# Recognizing a strand edge on a universal stress protein

An exposed β-strand offers backbone hydrogen bonds to any strand that lines up with it, but a partner must also accommodate the surrounding side chains. On this universal stress protein from Actinomycetota, those mix hydrocarbon, aromatic rings and charge.

Target sequence: MSTDSTAPATPTRTDYGRIVVGVDGSDASKDALRWAHRQATYTGSELVAVGVWSYVTMSYPTMSGYVPTVNDIDLEGDTRALLEQVVKEVLDGAPVRLVVTEGHPAEVLTRFSESADLVVLGCRGHGGFVGALVGSVSQHVVSHASCPVVVVRHPKEPHR

Starting minibinder, 80 residues: MRLIEKLRVMISPDELLDVGMRPEPLEGGRVRFHLAFRQRRRDDDGDVVEEVFEVFVVLEPEEAEEFMEFMRRVIRRARQ

The two are predicted to dock like this:
Amino acid sequence: MSTDSTAPATPTRTDYGRIVVGVDGSDASKDALRWAHRQATYTGSELVAVGVWSYVTMSYPTMSGYVPTVNDIDLEGDTRALLEQVVKEVLDGAPVRLVVTEGHPAEVLTRFSESADLVVLGCRGHGGFVGALVGSVSQHVVSHASCPVVVVRHPKEPHR
Amino acid sequence: MRLIEKLRVMISPDELLDVGMRPEPLEGGRVRFHLAFRQRRRDDDGDVVEEVFEVFVVLEPEEAEEFMEFMRRVIRRARQ
């Protein structure tokens, strides 16, 4: 009786899985993160949350010399803080590997798909219009990813 | 790692309410499958939640045949 299997067992499968989820702080990305975490738990996969930032948003005003450069030098830090906040809010401290990188979100996530078993995205991000089915980042990733892509939609009719 | 194992996890242990599938042929005999799932589960608080998600996956011809057989079994089980 020393081997106890009475606890609900996480399904056993290949343990080499990596699930990548794009997080930009939108409600859609939080839903995607929550969904991805559940799949990672079910499969014993590593969950990687990716945040992307870009100089283009901050530096296309070439007059940055007038504005204090403090904000410019910590774009990575701001993105990391956002990721940490979202993970704490959504997953209550569950283990998630955080990756912060510079670039265009669609290209970054497509690149990550080359070493992932699954990429998970929300149906739209911060730049999406209300009612848009799939944002431009998700469309690009769906079309170009090297692994399966899951688009998580908001629950439309939760049972009460 | 394999698609079949991932799909099994995605639809189990939850109650499958609906499955939509739209294949799109690609070059070289590959097929992109757009799969839509609607499922019911209980959350940690015991409340019933319905979830909808879509899976996009590109399959080689042999994988597409294996996948079609898997989906036939899923649909039969959902109807039984």

All structures and binding outcomes here are computed, not measured.

The binder's third strand pairs with target Val149, Val151 and Arg153. Each step alters the best design so far, called the template. Residues belong to the binder unless marked as the target's.

## Step 1: Gln6, Tyr40 and Asn54

Modeling suggests that glutamine, tyrosine and asparagine in place of Lys6, Arg40 and Glu54 greatly loosen binding. Only Glu54 has steady contacts beforehand, including a salt bridge to target Arg153 that neutral asparagine cannot make. No reliable pose emerges, and the swaps' effects cannot be separated.

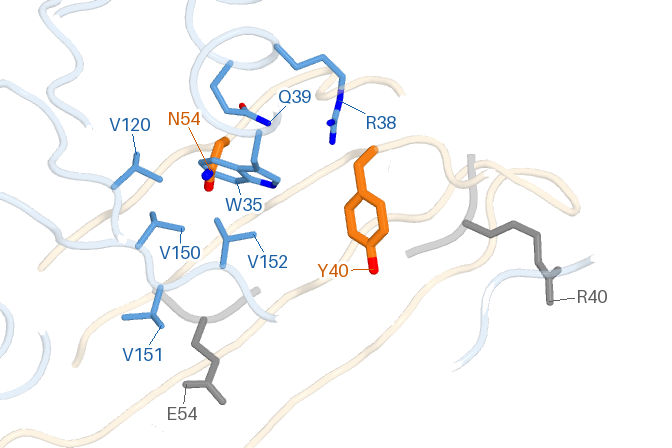
Asn54 and Tyr40 overlaid on the earlier pose near target Trp35 and Val151, with old side chains gray, new ones orange and target residues blue. Only one of the repeated predictions is pictured each time, with dashes for its possible hydrogen bonds; some don't hold up in repeat predictions, and the text doesn't count them.

## Step 2: Leu9 and Lys10

With leucine and lysine in place of Val9 and Met10, the binder is predicted to bind far more loosely. Both original residues, on the first helix, merely graze target Gln39, which hardly explains why the variant finds no dependable placement.

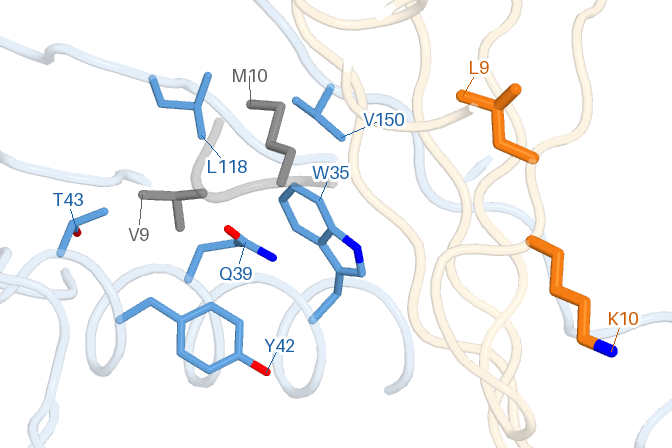
Leu9 and Lys10 overlaid on the earlier pose near target Trp35, Gln39 and Leu118.

## Step 3: Val54

As a result of valine in place of Glu54, much predicted affinity is lost. Valine could still offer backbone hydrogen bonds to target Val151, yet the pose becomes uncertain. The missing charge partner for target Arg153 is a plausible cause.

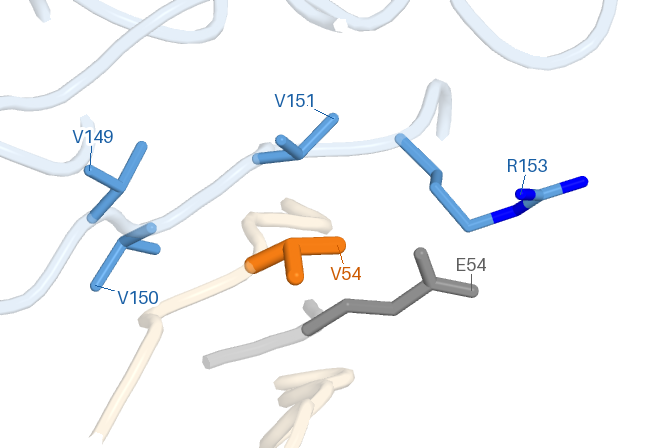
Val54 overlaid on the earlier pose near target Val151 and Arg153.

## Step 4: Gln41, Gly50 and Thr51

With glutamine, glycine and threonine in place of Arg41, Glu50 and Glu51, predicted binding goes down sharply. In the template, Arg41 rests against target Arg38 despite their like charges, while Glu51 forms a salt bridge to it. Losing that bridge, or making the strand more flexible with glycine, may explain the unresolved pose.

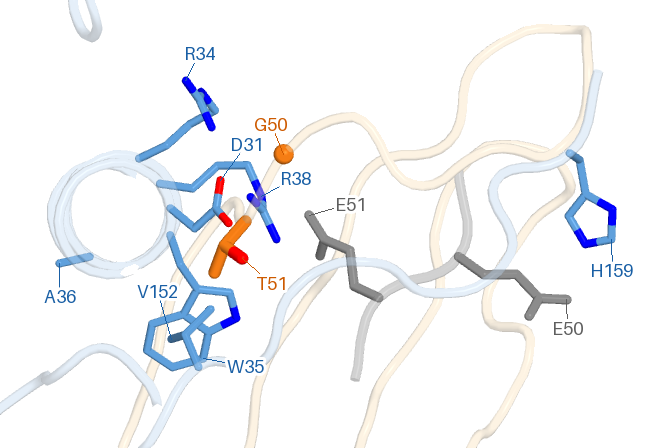
Thr51 and Gly50 overlaid on the earlier pose near target Trp35 and Arg38.

## Step 5: Asn50, Arg51 and Trp53

Modeling suggests that asparagine, arginine and tryptophan in place of Glu50, Glu51 and Phe53 loosen binding severely. No convincing complex forms. Arg51 may repel target Arg38, or the larger ring may not fit where Phe53 meets target Trp35 and Val150.

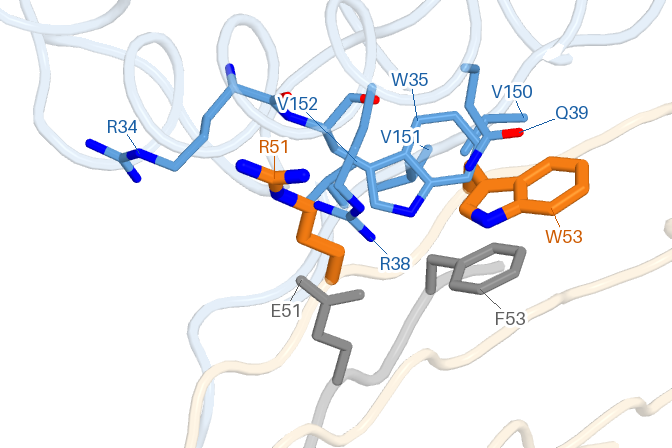
Trp53 and Arg51 overlaid on the earlier pose near target Trp35, Arg38 and Val150.

## Step 6: Glu52, Asp54 and Tyr56

With glutamate, aspartate and tyrosine in place of Val52, Glu54 and Phe56, the binder is expected to bind tighter. The pose shifts, but the strand pairing holds. Glu52 adds a salt bridge to target Arg153, the shorter Asp54 preserves the existing one, and Tyr56 inherits the packing against target Val142 and Val151. The added charge pairing may help, though no swap is isolated. All three enter the template.

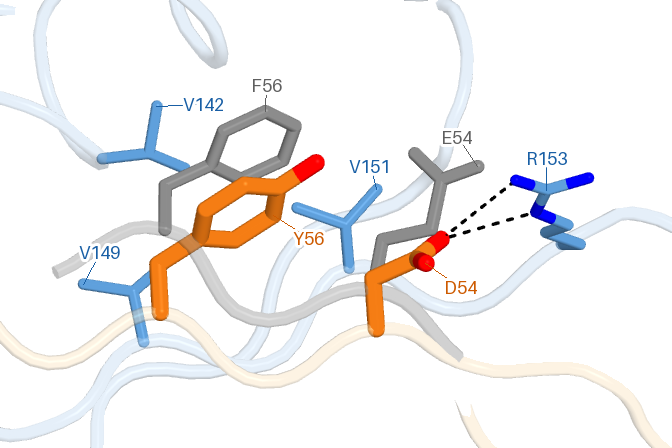
Tyr56 and Asp54 with target Val142, Val151 and Arg153.

## Step 7: Ile26 and Lys52

As a result of isoleucine and lysine in place of Leu26 and Glu52, much of the expected affinity is lost. The binder has no clear placement. Lysine plausibly turns attraction to target Arg153 into repulsion, although disturbing Leu26's contact with target Ser143 may contribute.

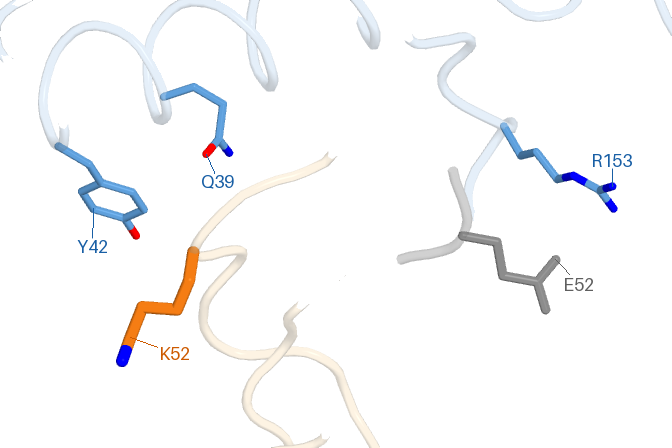
Lys52 overlaid on the earlier pose with target Gln39, Tyr42 and Arg153.

## Step 8: His13

With histidine in place of Pro13, predicted binding goes up markedly. Proline has no lasting contact, whereas histidine lies against target Tyr42. The binder resettles: Met10 reaches target Trp35 and Leu118, Phe53 reaches target Val152, and Leu26, Arg30 and Arg32 leave the patch at target Val142 and Ser143. Both the ring contact and removing proline from the first helix may help. His13 joins the template.

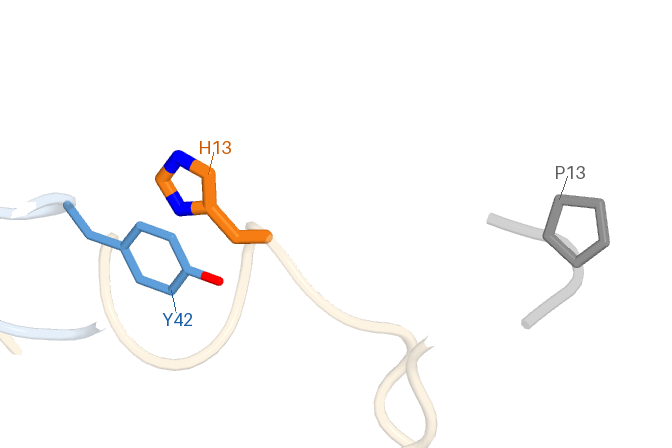
His13 beside target Tyr42, with the old binder overlaid on the new pose.

## Step 9: His9 and Ala53

The modeled complex suggests that histidine and alanine in place of Val9 and Phe53 greatly loosen binding. Position 9 keeps target Tyr42 but loses target Thr43, and alanine keeps target Trp35 but cannot reach target Val150 or Val152. The thinner packing apparently outweighs a new hydrogen bond from Asp14 to target Tyr42 in the shifted pose.

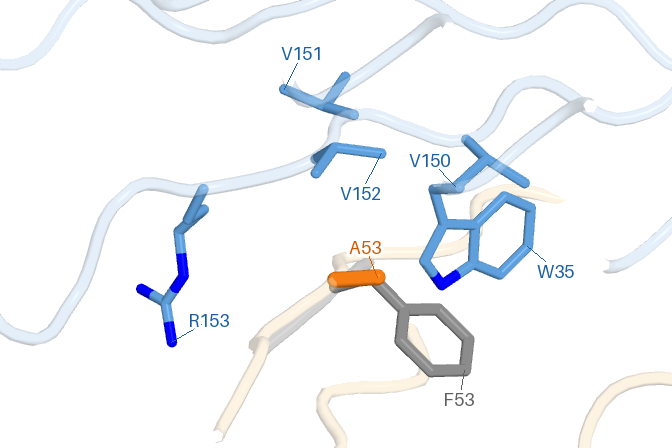
Ala53 with target Trp35, Val150 and Val152.

## Step 10: Arg47

With arginine in place of Asp47, the binder is expected to bind more loosely. Neither residue steadily touches the target, so local contacts offer no explanation. The pose moves, restoring contacts with target Val142 and Ser143 while separating Phe53 from target Val152.

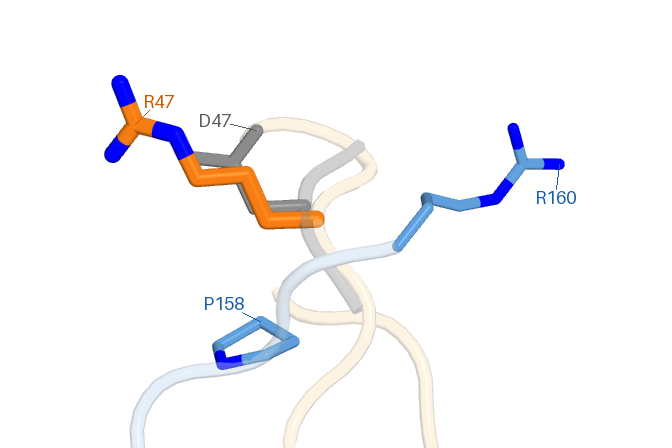
Arg47 with target Pro158 and Arg160.

## Step 11: Leu53 and Tyr64

As a result of leucine and tyrosine in place of Phe53 and Ala64, computed affinity suffers a large loss. The pose is doubtful. Leucine may not span target Trp35, Val150 and Val152 as the ring does. Ala64 has no steady target contact, but a bulky replacement could disturb the second helix.

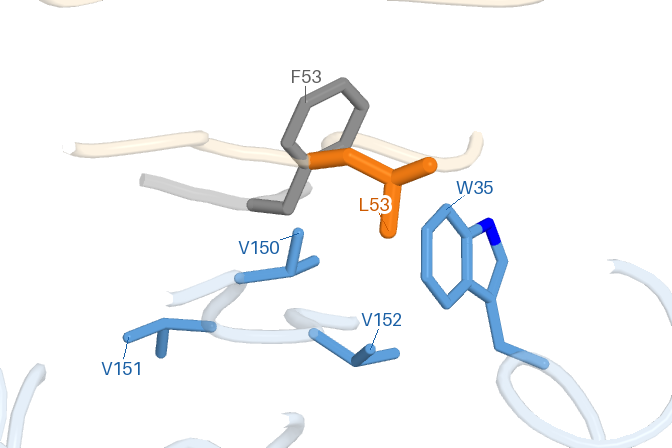
Leu53 with target Trp35, Val150 and Val152.

## Step 12: Leu1

With leucine in place of Met1, predicted binding stays about the same. Neither terminal residue makes a lasting target contact, and the template keeps methionine.

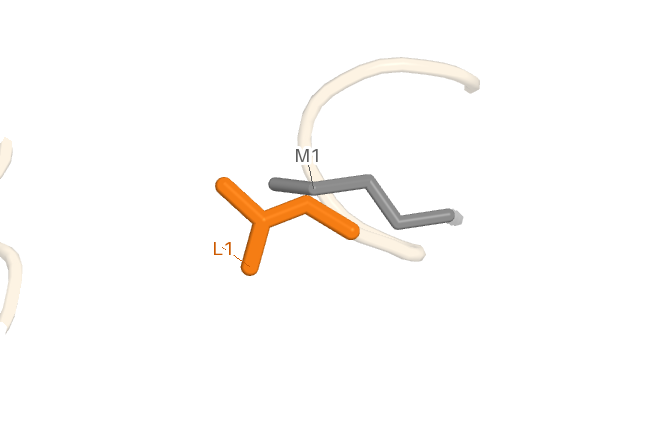
Leu1, with no target residue close enough to draw.

## Step 13: Phe32

The modeled complex suggests that phenylalanine in place of Arg32 tightens binding. This second-strand arginine has no steady partner in the template, whereas the ring settles against target Val142, probably a better match for that nonpolar side chain. Phe32 is kept.

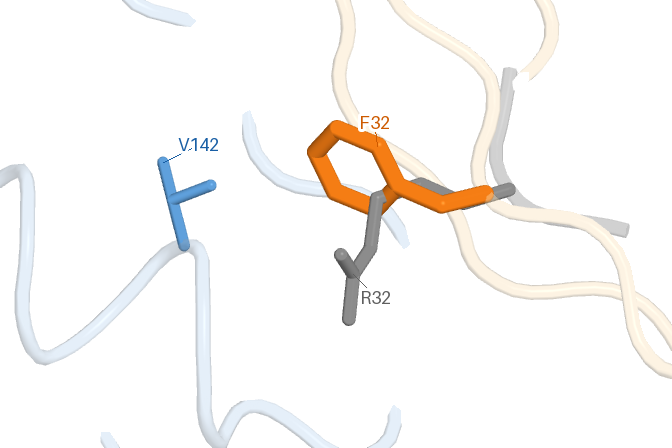
Phe32 with target Val142.

## Step 14: Leu1 and Ile6

With leucine and isoleucine in place of Met1 and Lys6, the binder is predicted to bind tighter. Lys6 hydrogen-bonds to target Ser45 and leans on target Asp117, while isoleucine only brushes target Asp117 and Leu118, so contacts do not readily explain the gain. Leu1 still lacks a partner and is neutral alone on the previous template, which points tentatively to Ile6. Both are kept.

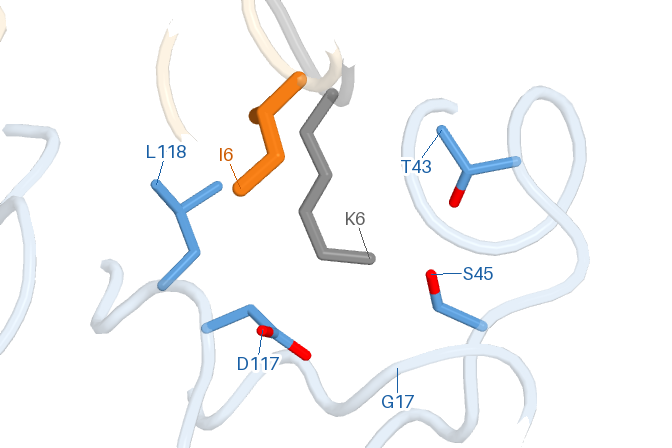
Ile6 with target Ser45, Asp117 and Leu118.

## Step 15: Gly54

As a result of glycine in place of Asp54, some predicted affinity is lost. Backbone pairing with target Val151 survives, but the salt bridge to target Arg153 and a hydrogen bond to the backbone of target Gly128 disappear, suggesting that the carboxylate matters. As the pose shifts, Asp14 loses its hydrogen bond to target Tyr42 and Arg2 meets target Arg13.

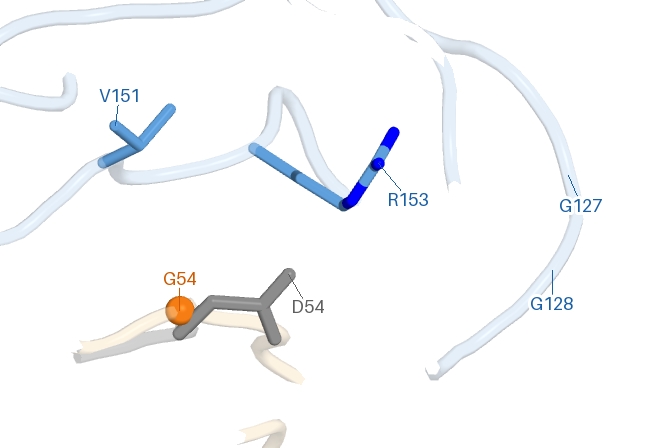
Gly54 with target Gly128, Val151 and Arg153.

## Step 16: Asp41 and Asn55

With aspartate and asparagine in place of Arg41 and Val55, expected binding goes down steeply. Aspartate might seem a better neighbor for target Arg38, and Val55 only skims target Pro148 through Val150, yet no trustworthy pose results. Both replacements are poor strand formers and may weaken the binder's sheet.

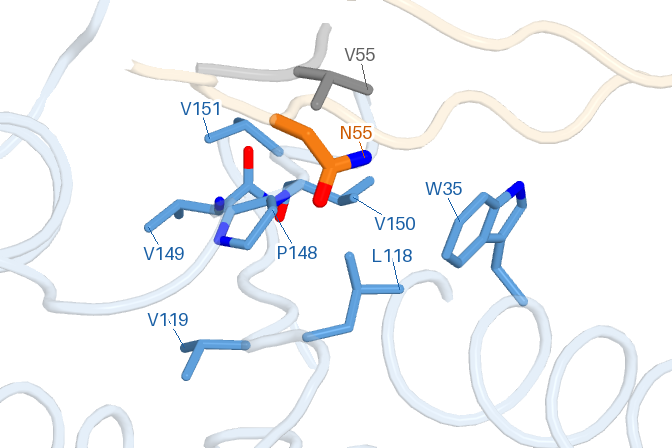
Asn55 overlaid on the earlier pose near target Pro148, Val149 and Val150.

## The resulting design

The best design is the template from step 14, carrying Leu1, Ile6, His13, Phe32, Glu52, Asp54 and Tyr56. It has a confidently modeled interface and is predicted to bind far better than the start.

Final sequence: LRLIEILRVMISHDELLDVGMRPEPLEGGRVFFHLAFRQRRRDDDGDVVEEEFDVYVVLEPEEAEEFMEFMRRVIRRARQ

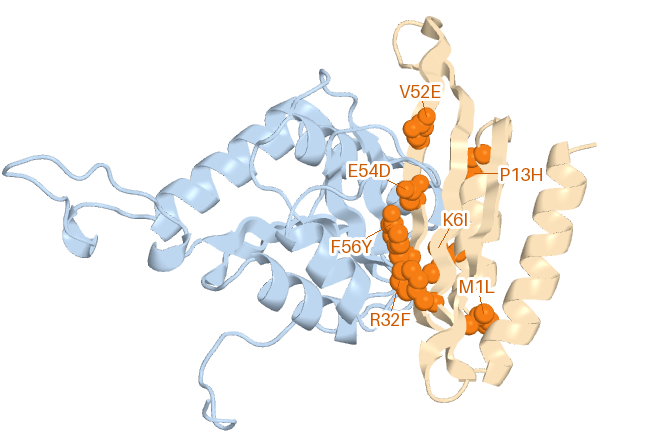
The final complex, with the target pale blue, the binder pale orange and side chains changed from the start as orange spheres.

## What this target wants

The predictions favor a strand paired with target Val149, Val151 and Arg153, with acids at positions 52 and 54 beside that arginine. In the final model, Asp54 holds the salt bridge, and the two acids hydrogen-bond to the backbone of target Gly127 and Gly128. Glu51 pairs with target Arg38.

Around this strand they favor rings: Phe53 against target Trp35, Val150 and Val152, Phe32 and Tyr56 against target Val142, and His13 against target Tyr42. Nonpolar Val9 and Met10 extend the packing along the first helix.

They disfavor removing the acid at 54 or placing arginine at 47. On the weaker evidence of combined swaps, they also disfavor positive charge at 10, 51 or 52, replacing Phe53, and putting poor strand formers in the sheet.